User: The target is a bacterial molybdopterin adenylyltransferase, possibly a single domain of it: MAVTDTPLTGACASGGAATNAHDRTATNAHDNTARYRAAVICASDRCFQGVRKDESIPIIAEMLSGQGYEITASAVLPDEYEALRAAMMSIADENSADLIITTGGTGLAPRDVTPEATAAVIDRTVPGIPEAMRAESMKITPHGMLSRGIAGIRKRTLIINLPGSPKAVKENLSCILPALDHALLMLTGGTQDCAASRGR

The starting binder is this nanobody: DVQLVESGGGLVQAGGSLGLSCAASGTISSLNLLGWYRQAPGKQREMVATSNSSGNTYYADSAKGRFTISRDNAKNTVYLQMNSLKPEDTAVYYCNYLSFGRYEDDNNYWGQGTQVTVSS

Folding the sequences together gives this model.
């Protein structure tokens, strides 16, 4: 069976009349700024109190940097609803990142409130992202069904909750990485003619 | 490498008012939150109010309508005006500076705390 790669790159793809790779490389040669900006937040009482070293932010930052993202912000915060809300809102409202990745606080413990804080911050949900992560996690363990992470959009920023363990972080982020560039393109350029924007 | 010095605090009767201030010194990042947490005996530390360098403010539900945070960026100082105080507001209040820095930097700094006691 012949499988042609015919992605719907034309859904605001850079090449429409201008989506292919050399049109992107024909842009300003001295522009070497990262394409998308990411912030990484760890929700963990133990890390916040200094009794445990956070291992998840470095993993997330390295994986995103390897995809060409600039890490513009990172922080360790307590498993505390108001602190998580304030940080996510501040980053999104200042337009300091196109993407916020959180890690931790997505389980069933009483202080696991990251999904609720995120729900209070976002304007719109993006339910397919956490659905894909849970589906892939359940191939490894039935415990994947217990993750309460969500994803959504505030203004021009995509926010995604990841689980807290370094292993789960790698697995879940790897699952969604192939779709992140397209998601961020739609979010940042979806209200304008993408062919004109990319054809410059 | 941030130092925080709180002032204010003390004993006040229910319904009264109190002001806190916190001066930050050292290396101040452009993207940050400077504000207040509190901790009552036997409870976990919780955010009360915080502000970013652009003047946006964020309040816990328990503080909304009674507390006002303000910030003077020229002095790197944050102020918390607490009105209509209740015995439930009794706690040690900590200034907090949160730097949204690189993942390899310290990102949370704390003052030594100041006691606020609200008598009934």
């Amino acid at each position: 069976m012949a499988v042609t790669d015919t992605p719907l790159t034309g859904a605001c793809a850079s090449g429409g009349a201008a989506t292919n790779a050399h049109d992107r490389t024909a842009t300003n040669a001295h522009d070497n700024t990262a394409r998308y900006r990411a912030a990484v937040i760890c929700a963990s009482d133990r890390c916040f109190q200094g009794v445990r070293k956070d291992e998840s932010i470095p993993i997330i930052a390295e994986m995103l940097s390897g995809q060409g993202y600039e890490i513009t912000a990172s922080a360790v915060l307590p498993d505390e609803y108001e602190a998580l809300r304030a940080a996510m809102m501040s980053i999104a409202d200042e337009n300091s990142a196109d993407l916020i990745i959180t890690t931790g606080g997505t389980g069933l413990a009483p202080r696991d409130v990251t999904p609720e804080a995120t729900a209070a911050v976002i304007d719109r949900t993006v339910p397919g992202i956490p659905e894909a992560m849970r589906a892939e996690s359940m191939k490894i363990t039935p415990h994947g069904m217990l993750s309460r992470g969500i994803a959504g959009i505030r203004k021009r920023t995509l926010i995604i909750n990841l689980p807290g363990s370094p292993k789960a972080v790698k697995e879940n982020l790897s699952c969604i990485l192939p779709a992140l560039d397209h998601a961020l393109l739609m979010l940042t350029g979806g209200t304008q003619d993408c062919a004109a924007s990319r054809g410059r | 490498d941030v130092q925080l010095v709180e002032s204010g605090g003390g004993l006040v009767q229910a319904g009264g008012s109190l002001g806190l201030s916190c001066a930050a010194s050292g290396t101040i990042s452009s993207l940050n939150l400077l504000g207040w947490y509190r901790q009552a005996p036997g409870k976990q530390r919780e955010m009360v109010a915080t502000s970013n360098s652009s003047g946006n403010t964020y309040y816990a539900d328990s503080a909304k309508g009674r507390f006002t945070i303000s910030r003077d960026n020229a002095k790197n100082t944050v102020y918390l005006q607490m009105n209509s105080l209740k015995p439930e507001d009794t706690a040690v209040y900590y200034c907090n500076y949160l730097s949204f820095g690189r993942y390899e930097d310290d990102n949370n700094y704390w003052g030594q705390g100041t006691q606020v006691t609200v008598s009934s």

Where do they meet?

Reply: Structures and outcomes here are all computed, with effects on binding predicted from modelled interfaces. Numbering is sequential along each chain, not by an antibody scheme.

The binder's CDR3 lies along the target's A73–L77 strand, hydrogen bonding to S74. Binder F100 sits between that strand and a helix, against target A73, A75, A87 and I91. CDR2 covers the same helix, which runs from target E82 to E94, while the binder's framework residues Y37 and W110 meet target F48.

User: Each step is compared with the incumbent, the best design so far. What does S54R/R102T do, in CDR2 and CDR3?

Reply: It ranks about the same. Binder R54 replaces serine's hydrogen bond to target E94 with a salt bridge, while T102 loses the backbone hydrogen bond to target S74. The effects may cancel, or both may be small. The starting design remains the incumbent.

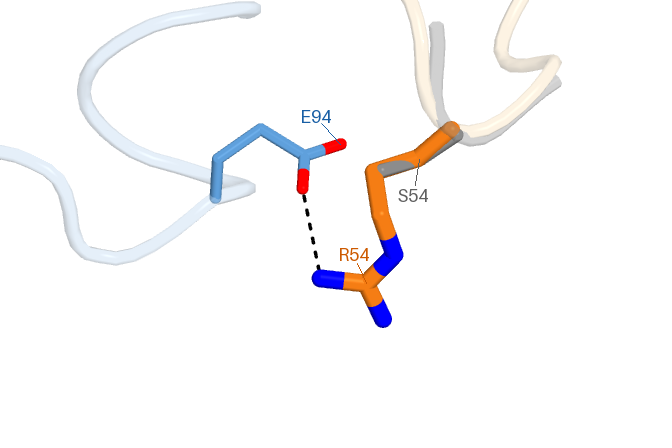
S54R beside target E94, with the old side chain in gray, the new one in orange and target residues in blue. The close-ups each come from a single predicted structure, whose polar contacts are dashed; some don't hold up in repeat predictions, and the text doesn't count them.

User: What about G101S/N107V, both in CDR3?

Reply: The pair scores below the incumbent. Binder G101 hydrogen bonds to target S74, backbone to backbone, whereas serine only grazes it. V107 also gives up asparagine's contact with target A75. Glycine's flexibility may help the loop meet the strand, but either substitution could be responsible.

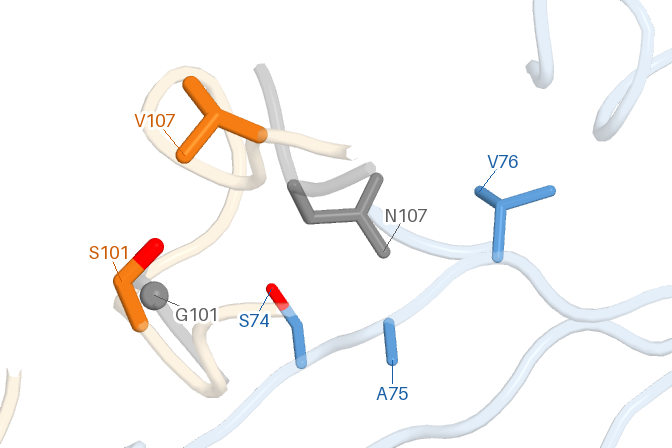
G101S/N107V with target S74, A75 and V76.

User: And Y58K, in CDR2?

Reply: That ranks far worse. The binder's tyrosine rests on target A86, M89 and S90, and with lysine there is no reliable predicted pose. A flexible, charged chain is probably a poor replacement for a flat ring on this largely nonpolar patch.

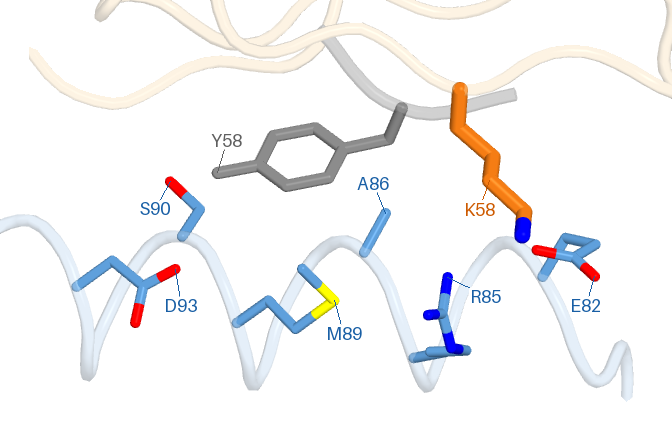
Y58K among target residues including A86, M89 and S90.

User: How does Y58R fare together with Y103F in CDR3?

Reply: It scores far below the incumbent, and the binder docks differently. Its R58 forms a salt bridge with target E80 but lies near the like-charged target R111. F103 leaves target I57, P58 and A61 for the patch around A75, A87 and I91. Losing the ring at 58 may be the cause, though it is not isolated here.

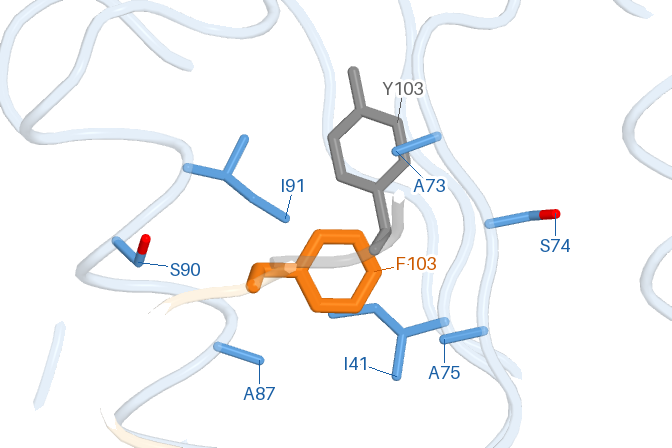
Y103F near target A75, A87 and I91, with the old binder laid onto the new pose.

User: What happens with Y59N, in CDR2?

Reply: The ranking hardly moves, so the incumbent stays. Both tyrosine and asparagine only brush target E82 and R85, suggesting this side chain contributes little.

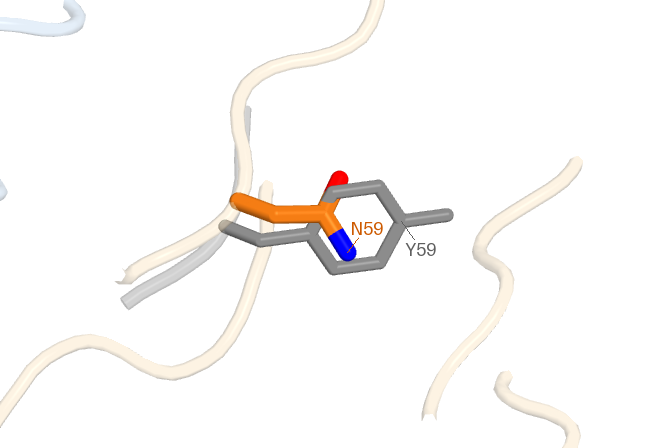
Y59N, with no target residue close enough to draw.

User: And L33P, in CDR1?

Reply: It ranks far worse. The binder's leucine has only glancing contact with target A86, A87 and S90, and proline with S90 alone, which hardly explains the drop. Proline restricts the backbone and removes an amide hydrogen, so it may disturb nearby loops. Consistent with that, binder L31 leaves target S96 and F100 leaves target A87.

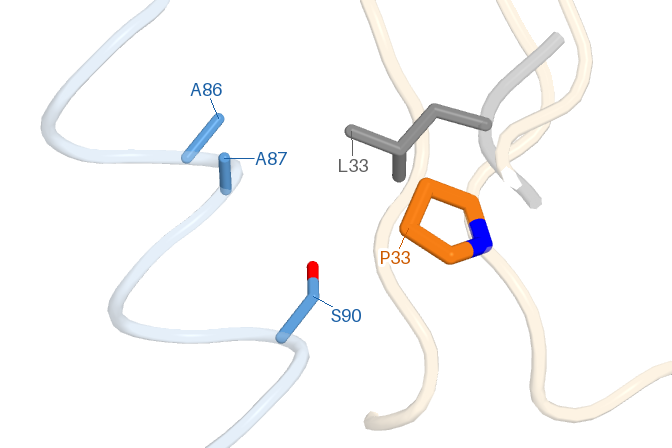
L33P facing target A86, A87 and S90.

User: What does Y58I/F100Y do across CDR2 and CDR3?

Reply: It lands far below the incumbent, with a shifted pose. Binder I58 touches target E82 instead of the A86 patch. Y100 hydrogen bonds to target S90 and keeps A87 and I91, but loses A73 and A75 on the strand. Either the missing ring at 58 or the added hydroxyl at 100 could displace the binder.

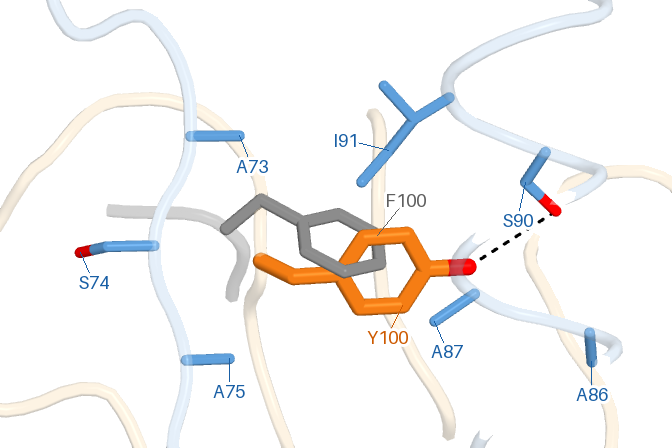
F100Y among target residues including A73, A75, A87, S90 and I91.

User: What about N56K/N107S, in CDR2 and CDR3?

Reply: This ranks better and becomes the incumbent. Binder N56 scarcely reaches target E94, but the longer, positive lysine forms a salt bridge with it and hydrogen bonds to the backbone of target D93, despite target K155 nearby. S107 keeps the contact with target A75 and adds a hydrogen bond to the V76 backbone. Both plausibly help, and their shares cannot be separated.

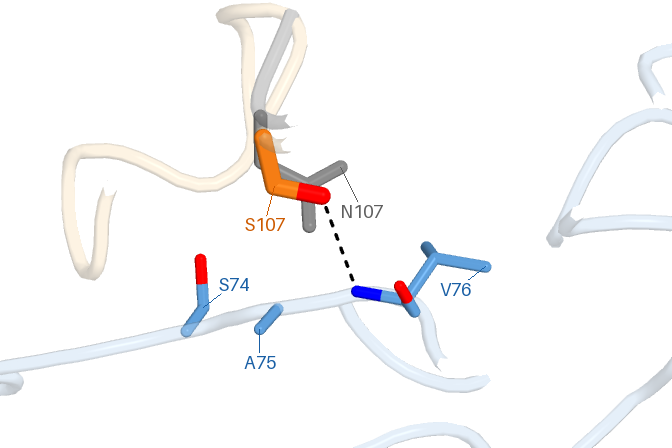
N107S alongside target S74, A75 and V76.

User: With those carried forward, what does S99Y do in CDR3?

Reply: It scores level with the incumbent and is not kept. Tyrosine, like serine, makes only marginal contact with target S74. Elsewhere, binder K64 gains a salt bridge to target E82 and binder N52 loses its hydrogen bond to target E94, with no clear net effect.

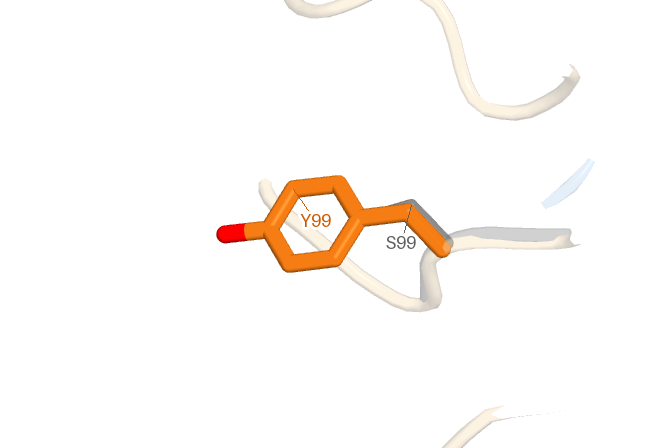
S99Y, with no target residue near enough to show.

User: And Y103W, in the same loop?

Reply: The ranking is essentially unchanged, and tyrosine stays. Tryptophan preserves the packing on target I57, P58 and A61 and the backbone hydrogen bond to target S74, and also reaches target I71. There seems to be room for a larger ring, but no reward for it.

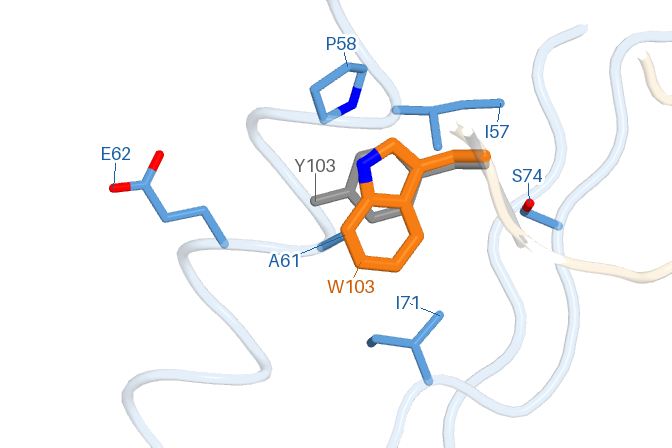
Y103W with target residues including I57, P58, A61 and I71.

User: How does Y59R/F100N score, in CDR2 and CDR3?

Reply: Far below the incumbent, with no dependable pose to read contacts from. Binder Y59 is peripheral, whereas F100 covers four nonpolar target residues. A small, polar asparagine there is the likelier cause, although arginine at 59 is untested alone.

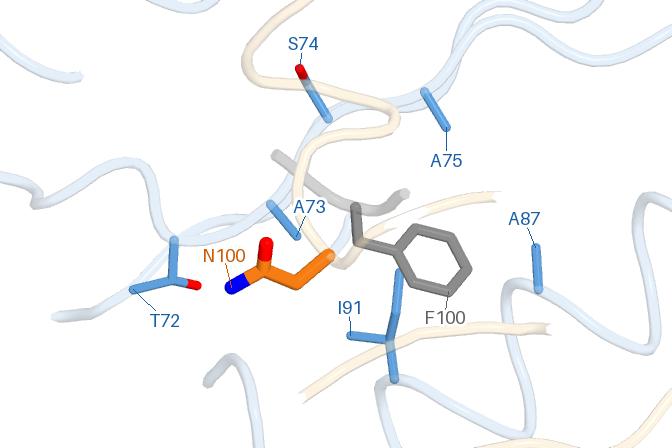
F100N near target A73, A75, A87 and I91, with the variant laid onto the earlier design's pose.

User: What about K56Y, in CDR2?

Reply: It ranks far worse. Tyrosine lies against target D93 and E94 but makes neither lysine's salt bridge nor its hydrogen bond. This acidic end of the helix appears to suit a positive charge better than a bulky neutral ring.

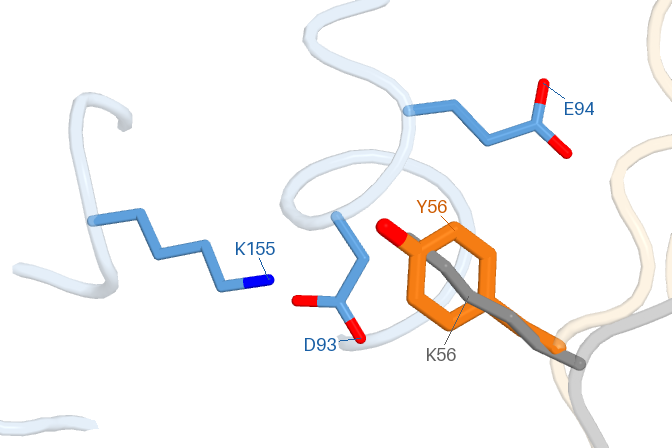
K56Y with target D93, E94 and K155.

User: And F100R/R102L, both in CDR3?

Reply: The pair falls far below the incumbent and yields no trustworthy pose. Binder R102 is only lightly in contact with target S74 in the incumbent, so suspicion falls on R100, which would put a charge into the nonpolar patch. The step does not isolate it, however.

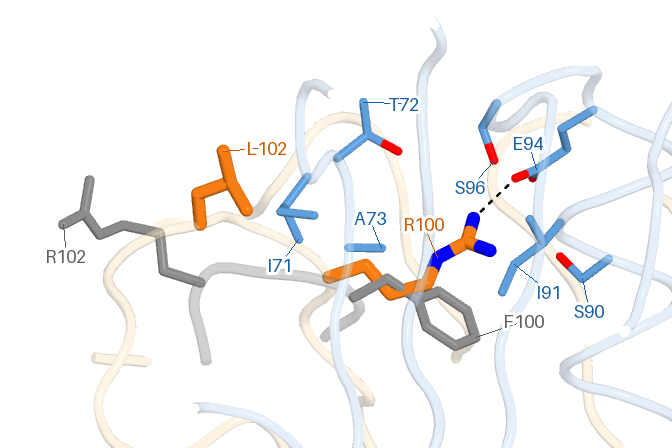
F100R/R102L with target residues including A73, S90, I91 and E94.

User: What does Y58F do, in CDR2?

Reply: It scores above the incumbent and takes its place. Phenylalanine keeps the ring on target A86 and M89 and trades S90 for R85. Binder L31 moves from target S96 onto S90 and I91, while binder N52 loses its hydrogen bond to target E94. Dropping the hydroxyl may let the ring settle better on the helix.

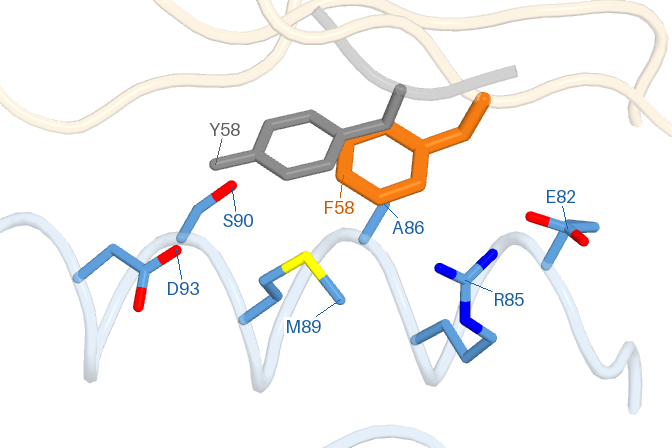
Y58F among target residues including R85, A86, M89 and S90.

User: On that incumbent, what about L31I/F100L, in CDR1 and CDR3?

Reply: It ranks about the same and is not adopted. Binder I31 leaves target S90 and I91, keeping E94 and reaching S96. L100 holds target A87 and I91 but loses the strand, and binder G101 loses its hydrogen bonds to target S74. New contacts may compensate, including a backbone hydrogen bond between binder R102 and target T72. In this pairing, a nonpolar side chain at 100 suffices without a ring.

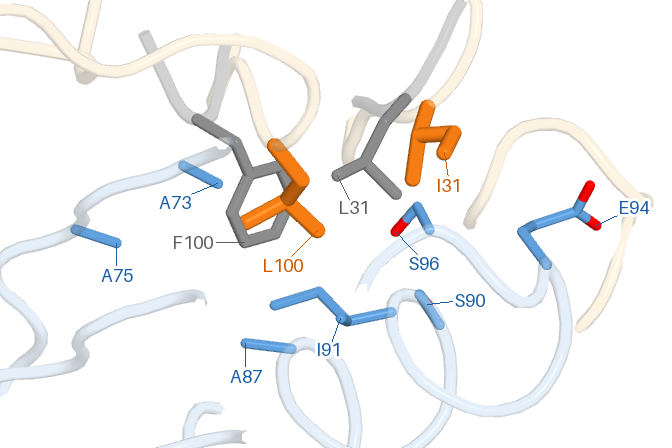
L31I/F100L with target residues including A87, I91, E94 and S96.

User: And L98M/F100E, both in CDR3?

Reply: That ranks far worse, and its pose is too uncertain to interpret. In the incumbent, binder L98 and F100 both rest on target A75. Methionine stays nonpolar, so placing glutamate's charge on that patch is the more probable problem, though this is an inference.

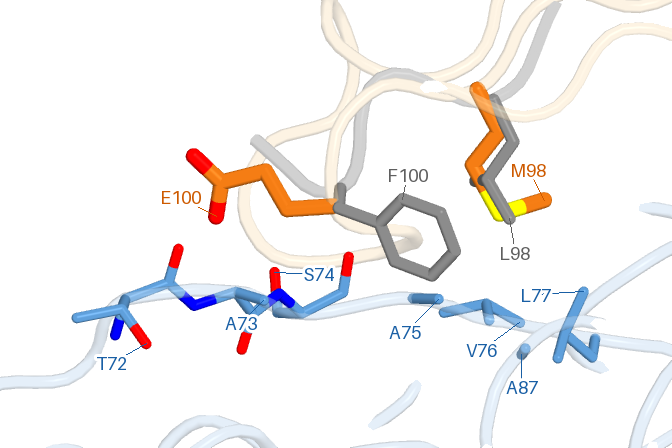
L98M/F100E near target A73, A75, L77 and A87, with the variant laid onto the earlier design's pose.

User: Which design is best overall?

Reply: The one carrying N56K/Y58F/N107S, which ranks far better than the start and has a confidently predicted interface: DVQLVESGGGLVQAGGSLGLSCAASGTISSLNLLGWYRQAPGKQREMVATSNSSGKTFYADSAKGRFTISRDNAKNTVYLQMNSLKPEDTAVYYCNYLSFGRYEDDSNYWGQGTQVTVSS

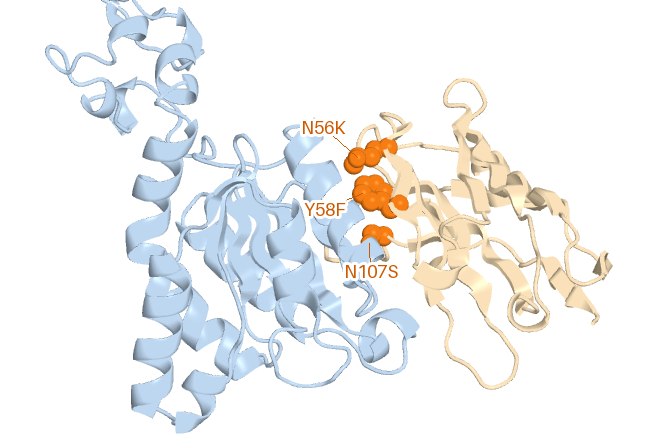
The whole final complex, with the target in pale blue, the binder in pale orange and side chains that differ from the start as orange spheres.

User: So what does this target want from a binder?

Reply: The predictions favor nonpolar cover on the helix and the strand beside it. Binder position 58 does best with phenylalanine, on target R85, A86 and M89. Position 100 suits phenylalanine or leucine against target A87 and I91, and 103 takes tyrosine or tryptophan on target I57, P58 and A61. Binder G101 pairs with the backbone of target S74, and W110 and Y37 cover target F48.

Lysine at binder 56 and serine at 107 are favored as a pair. Their new polar contacts are not prominent in the final model, though, where K56 rests on target M89, so the reason is less secure than the ranking.

The predictions argue against proline at binder 33, tyrosine at 56 and losing the ring at 58. They also disfavor G101S/N107V and polar or charged side chains at 100, although those at 100 are only ever tested alongside another substitution.